# Side-chain replacements in a minibinder against a DUF488 family protein

The target is a DUF488 family protein from Halobacteria.

Target sequence: MNVALHDTYVAALQHDLVDLPAGTRLVGVVRRPTRWFAGAVDENRPALGPPEDLLDDVKQAEEDLKIAGLCDEEAHNAAWDQVDFADRYREHLGSAPAAAEAVDDLRTALNGGEDVALVCYENTAKKRCHRTILREELE

Starting binder sequence: SKEEKKEVFEFFEEVLDSDEDFHDKLERLGPDSEAKGKLEALDDEAAELAKKISAYIKSGEYDPEEEKKLKDEFKKIEEEFDNQ

Co-folded model of the target and the binder:
């Protein structure tokens, strides 16, 4: 376990619902950050977000499930399973050069004793998020 | 109450999720799309609304008229986005 590695979601970060050591580097890990999201973190690494085709597939599946009657949380989590998100995201981390570079950069920072928090949108108490898989990769 | 604060925070989460979806649609438009300028303005409005909701939560006060105003503003942004 790497005690310098943290994760949170941006709404909790904005309202001090997460305890982070002073000086923790806030690293967004989203493919298409909004301006508000980009302003809430120190940097964003799009290559650590889901690849575009996976993101498009899961968002389409989620929308289709909402139309079919699932609530937002259920649709999100079911879409994740439906598109085989976890395995596809792991493949992205292992094969995409920009993702490998970003992972190496974060490992170097963590091994140097810098605290890093991975930030995305999902409250993982309710919705699955790729940052959980990324955290496993960095531990 | 705890339940009322939880509901406003969940509304904030919903607004942020929707802003992500709006931004995603905006990013997929070609550079010459007529809708792009209008969608950029709506994305700006959504970002400002997120700031207002965050400030409301941080005030620690319960004000149902302000909450209704914020929710009505969000509905307007959603409706305008859907019309593009």
């Amino acid at each position: 376990m790497n005690v310098a590695l943290h994760d949170t979601y941006v709404a909790a970060l904005q309202h001090d619902l997460v305890d982070l050591p002073a000086g923790t580097r806030l690293v967004g890990v989203v493919r298409r950050p909004t301006r508000w999201f980009a302003g809430a973190v120190d940097e964003n690494r799009p290559a650590l977000g889901p690849p575009e085709d996976l993101l498009d597939d899961v968002k389409q599946a989620e929308e289709d499930l909402k139309i079919a009657g699932l609530c937002d949380e259920e649709a999100h989590n079911a879409a994740w399973d439906q598109v085989d998100f976890a395995d596809r995201y792991r493949e992205h981390l292992g094969s995409a050069p920009a993702a490998a570079e970003a992972v190496d950069d974060l490992r170097t920072a963590l091994n140097g004793g810098e605290d890093v928090a991975l930030v995305c949108y999902e409250n993982t108490a309710k919705k699955r998020c790729h940052r959980t898989i990324l955290r496993e990769e960095l531990e | 109450s705890k339940e009322e604060k939880k509901e406003v925070f969940e509304f904030f989460e919903e607004v942020l999720d929707s802003d992500e979806d709006f931004h995603d649609k905006l990013e997929r438009l070609g550079p010459d799309s007529e809708a792009k300028g209008k969608l950029e303005a709506l994305d700006d409005e959504a970002a400002e609304l997120a700031k207002k909701i965050s400030a409301y939560i941080k005030s620690g006060e319960y004000d149902p008229e302000e909450e209704k105003k914020l929710k009505d503003e969000f509905k307007k942004i959603e409706e305008e986005f859907d019309n593009q």

All structures, and all judgments of whether a replacement strengthens, weakens or preserves binding, are computed rather than measured.

## Design 1: D44S

Asp44, in binder helix 2, forms a salt bridge with target Arg35. The D44S variant is predicted to bind about as well as its parent, the starting design, which is retained. Ser44 hydrogen-bonds to the same arginine, and binder Lys58 gains a hydrogen bond to the backbone of target Gln14. A neutral polar partner appears sufficient here.

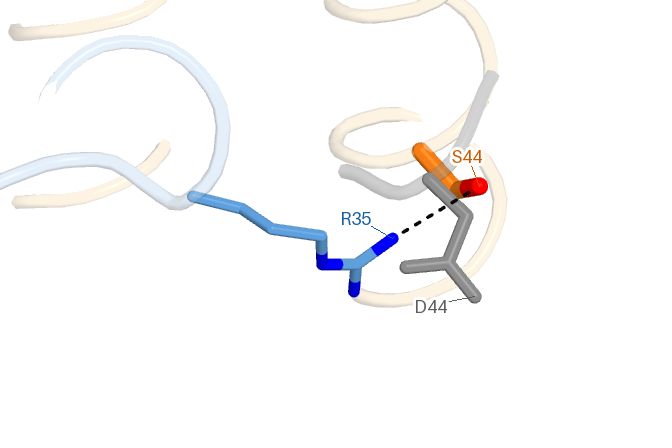
D44S beside target Arg35, with the old side chain gray, the new one orange and target residues blue. The close-ups each come from a single predicted structure, whose polar contacts are dashed; the description keeps to bonds found in a majority of the models.

## Design 2: F12R

Phe12, in binder helix 1, packs against target Ala11, His15 and Trp36. If F12R is applied, predicted binding falls sharply, and the parent stays. The variant cannot be placed reliably on the target. Arginine probably suits this largely nonpolar patch poorly, removing an aromatic surface and bringing a charge that is costly to bury.

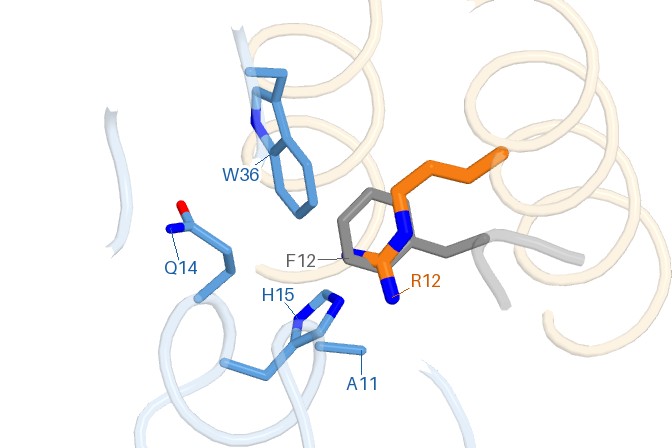
F12R with target Ala11, Gln14, His15 and Trp36.

## Design 3: A47E

Ala47, in binder helix 2, only grazes target Arg35 and Trp36. Under A47E, computed affinity rises, and this design becomes the parent. Glu47 lies against Arg35 and forms a salt bridge with it, while binder Asp19 loses its packing on target Thr34. The longer, acidic side chain likely engages a surface that alanine scarcely reaches.

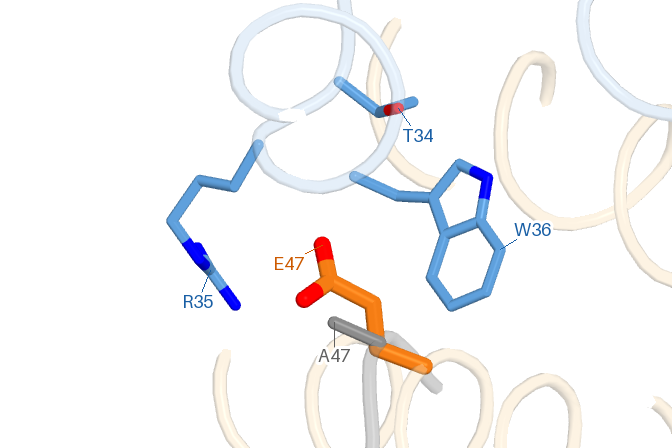
A47E with target Thr34, Arg35 and Trp36.

## Design 4: K58R

Lys58, in binder helix 2, rests against target His15. The predicted binding verdict for K58R is much worse, so the replacement is dropped. No dependable bound arrangement emerges. Since the charge is conserved, the size of the loss has no evident explanation.

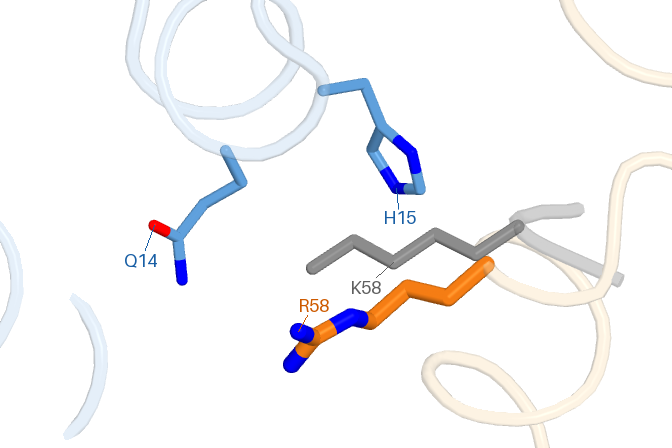
K58R, overlaid on the parent's pose, with target Gln14 and His15.

## Design 5: H23V

His23, in binder helix 1, packs against target loop residues Arg32 and Thr34 and hydrogen-bonds to the backbone of Pro33. Modelling suggests that H23V severely hinders recognition of the target, and the parent is kept. The variant's position on the target is uncertain. Valine, short and nonpolar, may be a poor substitute for the imidazole ring along this loop.

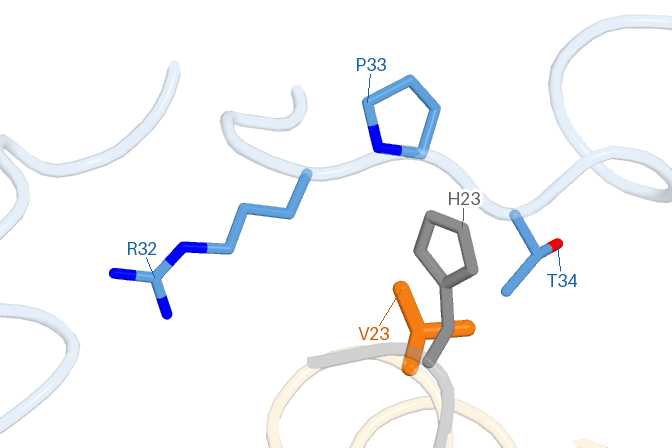
H23V, overlaid on the parent's pose, with target Arg32, Pro33 and Thr34.

## Design 6: E78K

Glu78, in binder helix 3, makes no persistent contact with the target. The E78K variant is expected to bind more tightly than the parent, and it is carried forward. Lys78 also stays clear of the target, so contacts do not explain the gain. An indirect effect of reducing the binder's negative charge is possible.

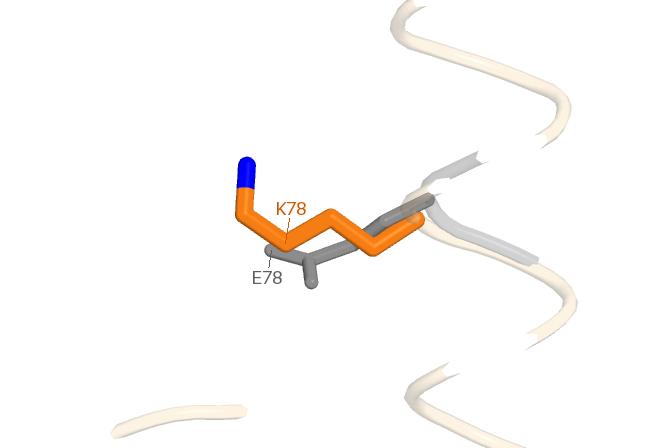
E78K, with no target residue near enough to be drawn.

## Design 7: D19A, S54D, I57L and K58R

Asp19, in binder helix 1, lightly brushes target Thr34. In helix 2, Ser54 hydrogen-bonds to target His15, against which Ile57 and Lys58 pack. With all four replacements applied, predicted binding goes up, making this design the parent.

Ala19 remains marginal, Asp54 and Leu57 preserve their predecessors' contacts with His15, and Arg58 hydrogen-bonds to the backbone of target Gln14. Binder Glu47 loses its salt bridge with target Arg35. No single replacement can be credited, but K58R, so damaging alone, is evidently tolerated in this setting.

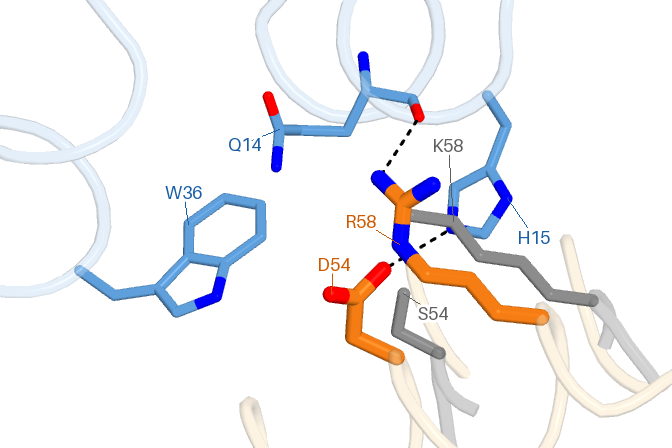
S54D and K58R with target Gln14, His15 and Trp36.

## Design 8: E27Y

Glu27, in binder helix 1, lies against target Arg32. Under E27Y, modelled affinity hardly moves, and the parent stands. Tyr27 maintains the packing, while binder Asp21 and Arg28 gain salt bridges with target Lys66 and Glu63, respectively. These additional charge pairs bring no apparent net benefit.

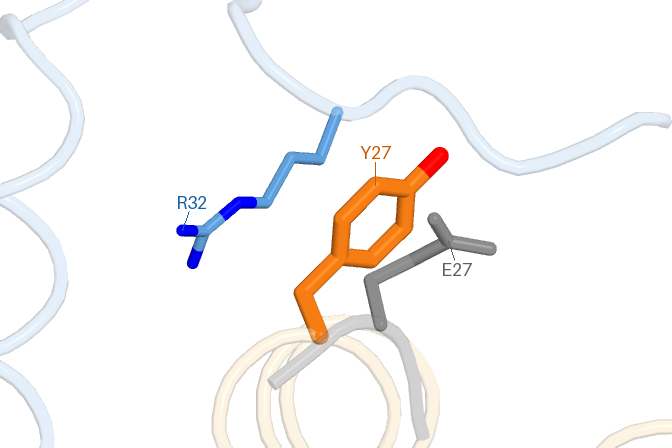
E27Y beside target Arg32.

## Design 9: D24W

Asp24, in binder helix 1, packs against target Arg32 and Lys59, forming a salt bridge with the former while lying near the like-charged Asp56. The computed verdict for D24W is steady binding, and it is not adopted. Trp24 spreads across target Arg32, Glu52, Leu55, Asp56 and Lys59, and binder Glu27 takes up a salt bridge with Arg32. These gains may simply offset the lost aspartate pairing.

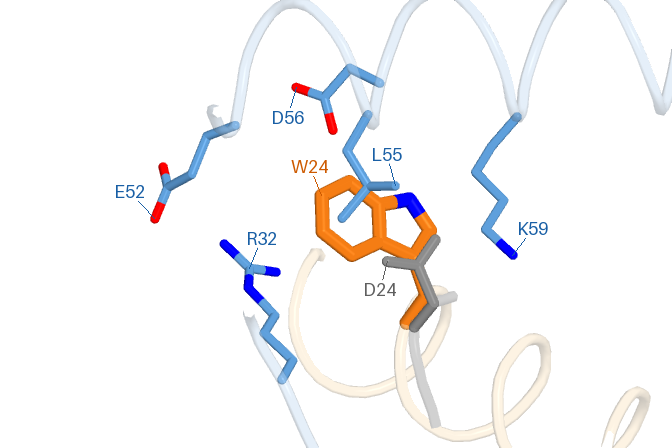
D24W with target Arg32, Glu52, Leu55, Asp56 and Lys59.

## Design 10: L16V, D17L, R28I and E47R

In binder helix 1, Leu16 packs against target Ala11 and Trp36, Asp17 pairs with target Lys127, and Arg28 touches target Asp56 near the like-charged Arg32. In helix 2, Glu47 packs against target Thr34 and Arg35 and hydrogen-bonds to the backbone of Arg35 and Trp36.

The model suggests that these replacements together greatly impair recognition, and none is kept. No reliable complex is obtained. Reduced nonpolar packing, a lost salt bridge and a positive charge facing Arg35 could all contribute, but their effects cannot be separated.

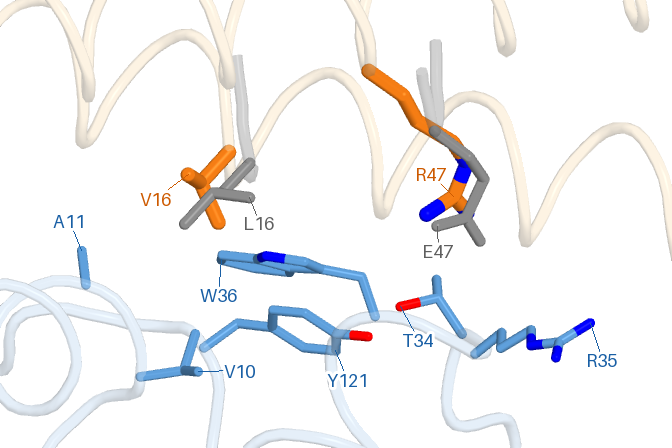
L16V and E47R with target Val10, Ala11, Thr34, Arg35, Trp36 and Tyr121.

## Design 11: E20K

Glu20, in binder helix 1, packs against target Tyr121 and forms a salt bridge with Lys59, close to the like-charged Glu122. The E20K variant is predicted to bind about as tightly as the parent, which remains in place. Lys20 keeps the packing and pairs with Glu122, but now sits near the positive Lys59. Binder Asp43 also gains a salt bridge with target Arg35. The reversal appears to trade one attraction and repulsion for another.

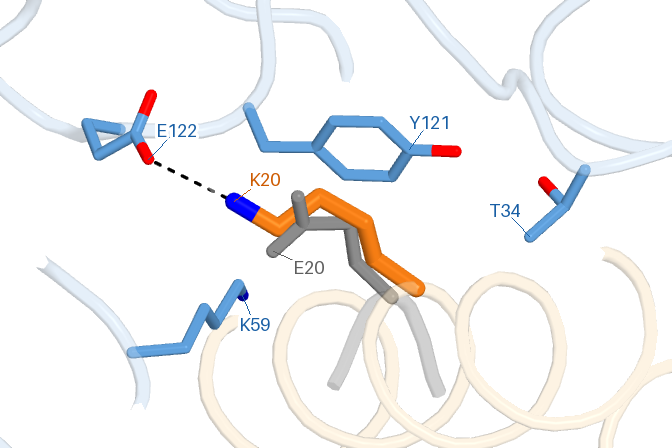
E20K with target Thr34, Lys59, Tyr121 and Glu122.

## Design 12: E13R

Glu13, in binder helix 1, packs against target strand residue Tyr9, hydrogen-bonds to Tyr9 and Asn123, and forms a salt bridge with Lys126. If E13R is introduced, binding is expected to drop steeply, so the parent is retained. The binding mode becomes uncertain. Arginine probably disrupts a network built around a carboxylate and repels Lys126.

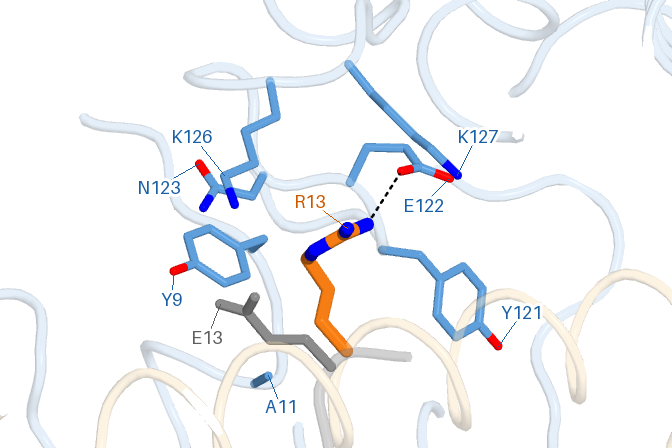
E13R with target Tyr9, Ala11, Tyr121, Glu122, Asn123, Lys126 and Lys127.

## Design 13: E47A

Binder Glu47 packs against target Thr34 and Arg35 and hydrogen-bonds to the backbone of Arg35 and Trp36. Under the reversion E47A, predicted affinity declines, and glutamate stays. Ala47 packs only against Trp36. Because the parent already lacks the Glu47 salt bridge, glutamate's value here likely lies in its reach and backbone hydrogen bonds.

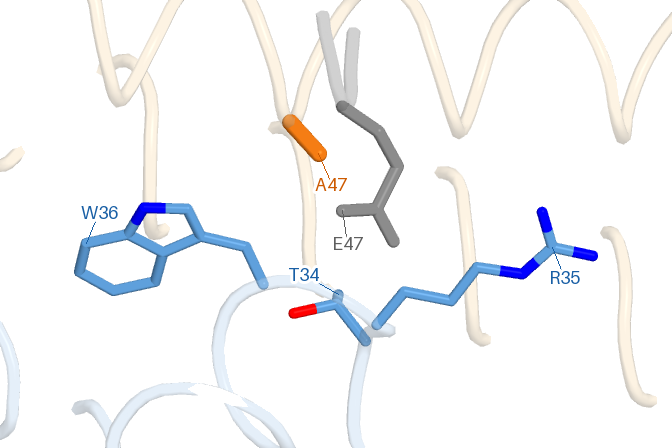
E47A with target Thr34, Arg35 and Trp36.

## Design 14: L16F

Leu16, in binder helix 1, sits against target Ala11 and Trp36. The modelled verdict for L16F is far weaker binding, and the design is set aside. Phe16 adds contact with target Val10, but binder Phe12 loses its packing on Trp36, and binder Glu47 loses its hydrogen bonds to the target backbone. The bulkier ring seems to displace its neighbors from a closely fitted patch.

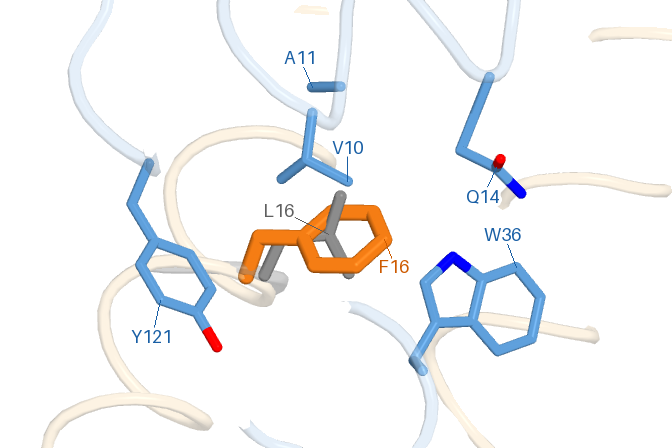
L16F with target Val10, Ala11, Gln14, Trp36 and Tyr121.

## Design 15: D17E

Asp17, in binder helix 1, forms a salt bridge with target loop residue Lys127. The model suggests that D17E enhances recognition, and this design becomes the parent. Glu17 keeps the bridge, binder Asp43 gains one with target Arg35, and binder Asp24 no longer lies close to target Asp56. The extra methylene may let the binder settle more favorably while still reaching Lys127.

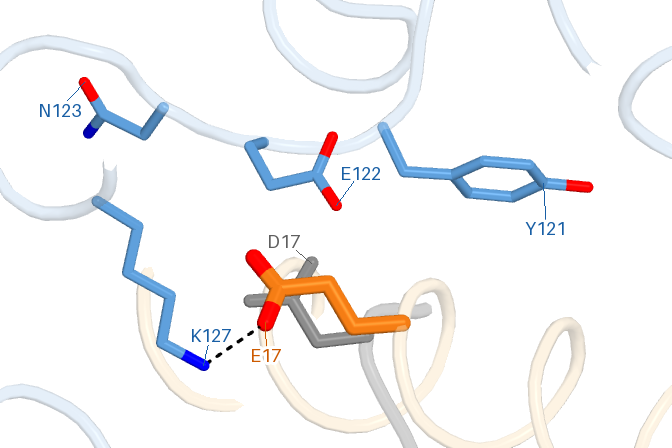
D17E with target Tyr121, Glu122, Asn123 and Lys127.

## Design 16: E27Y

In the new parent, binder Glu27 still packs against target Arg32. Here the E27Y variant is expected to bind less tightly, and it is not kept. Tyr27 retains the packing, and binder His23 and Arg28 gain contacts with target Pro33 and Asp56, respectively. However, binder Asp43 loses its bridge to target Arg35, and binder Glu47 slips off target Thr34. These distant losses may explain why a previously neutral replacement now carries a cost.

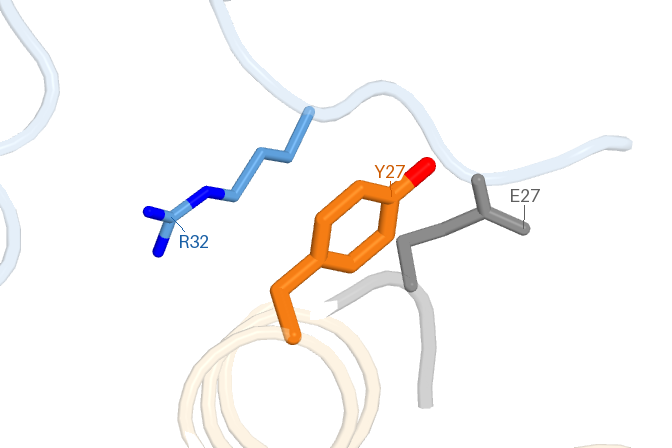
E27Y next to target Arg32.

## Design 17: E20K

Binder Glu20 now packs against target Tyr121 near Glu122, without a bridge to Lys59. If E20K is applied, computed binding stays essentially flat, leaving the parent unchanged. Lys20 again pairs with Glu122, and binder Phe9 gains packing on target Tyr9, but the bridge between binder Asp43 and target Arg35 disappears. Contact with Tyr121, which both side chains provide, may matter more than charge.

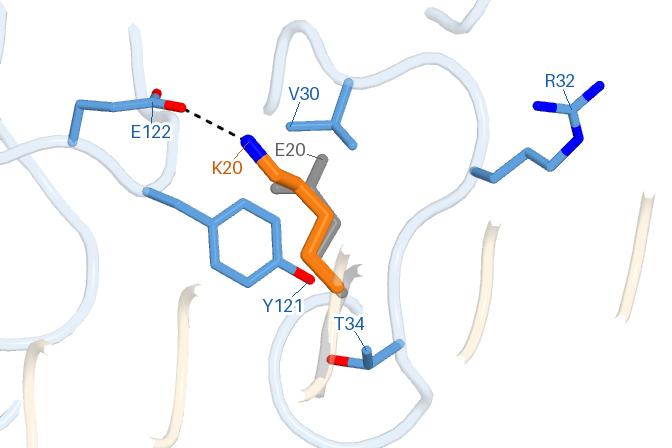
E20K with target Val30, Arg32, Thr34, Tyr121 and Glu122.

## Design 18: H23V

In this parent, binder His23 packs against target Arg32 and Thr34 without hydrogen-bonding to Pro33. Under H23V, predicted affinity decreases, and histidine is retained. The loss is milder than before, and Val23 touches both residues. Binder Glu20 and Glu47 regain bridges to target Lys59 and Arg35, respectively, although Glu47 leaves Thr34. The contacts give no clear explanation, but the flat, polar ring may fit the loop better.

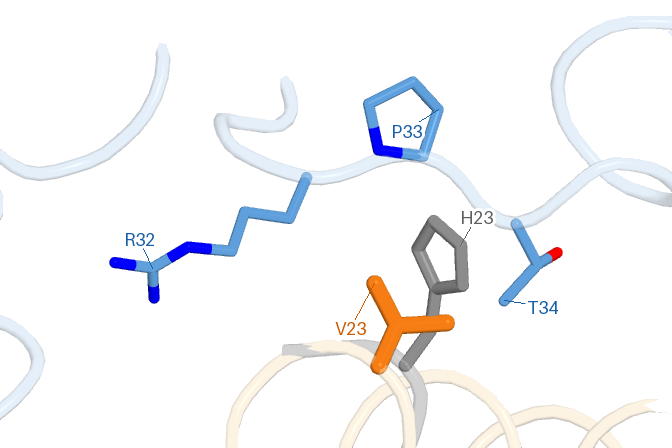
H23V with target Arg32, Pro33 and Thr34.

## Design 19: H23M

Methionine offers a longer, flexible replacement for binder His23, which spans target Arg32 and Thr34. The predicted verdict for H23M is weaker binding, so the parent stays. Met23 packs against Arg32 alone. Binder Lys51 and Asp54 gain contact with target Trp36, while binder Asp43 loses its bridge to target Arg35. Together with the valine results, this suggests that nonpolar bulk does not substitute for histidine.

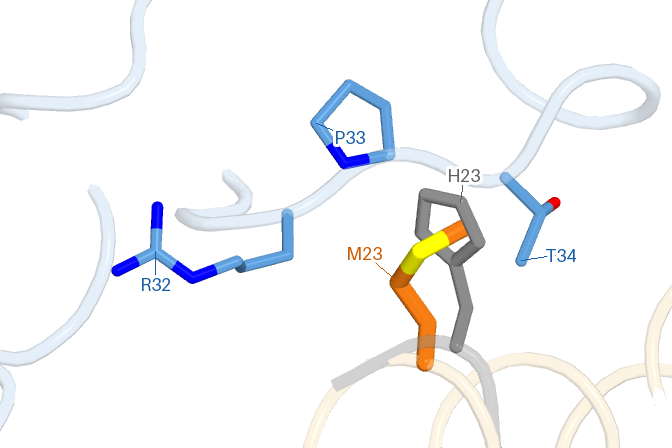
H23M with target Arg32, Pro33 and Thr34.

## Final design: D17E, D19A, A47E, S54D, I57L, K58R and E78K

Design 15 is the best overall. It is predicted to bind far better than the starting design, with a confidently modelled interface.

Final binder sequence: SKEEKKEVFEFFEEVLESAEDFHDKLERLGPDSEAKGKLEALDDEAEELAKKIDAYLRSGEYDPEEEKKLKDEFKKIKEEFDNQ

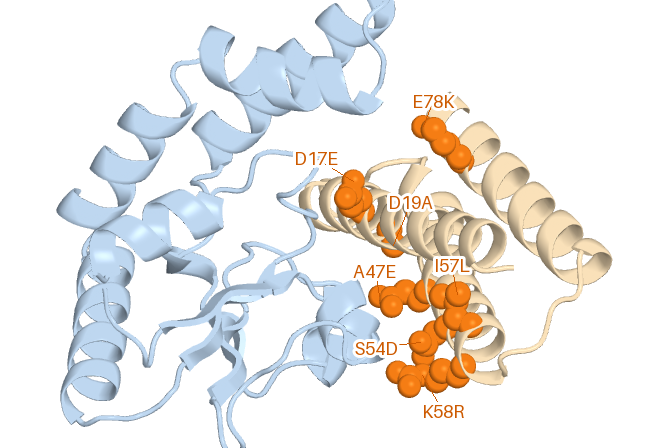
The final complex, with the target pale blue, the binder pale orange and side chains that differ from the start as orange spheres.

The predictions favor a nonpolar center in binder helix 1, where Phe9, Phe12 and Leu16 together cover target Ala11, His15, Leu17 and Trp36. They disfavor arginine at position 12 and the extra bulk of phenylalanine at 16.

Around this center, they favor acidic binder residues facing the target's basic ones. Glu13 engages target Tyr9, Asn123 and Lys126, and reversing its charge is strongly disfavored. Glutamate is preferred to aspartate at position 17, opposite target Lys127, and to alanine at 47, where it reaches the backbone of target Arg35 and Trp36. Binder His23 is preferred to valine or methionine against the target's Arg32 loop.

Binder Asp54, Leu57 and Arg58 meet target Gln14 and His15, but are supported only as a group with Ala19. Binder Lys78 is favored without any direct contact. Positions 20, 24 and 44 tolerate the replacements tried, whereas tyrosine at 27 is neutral at best. Additional contacts alone do not raise predicted affinity, and are best avoided when they disturb the fit around target Arg35 and Trp36.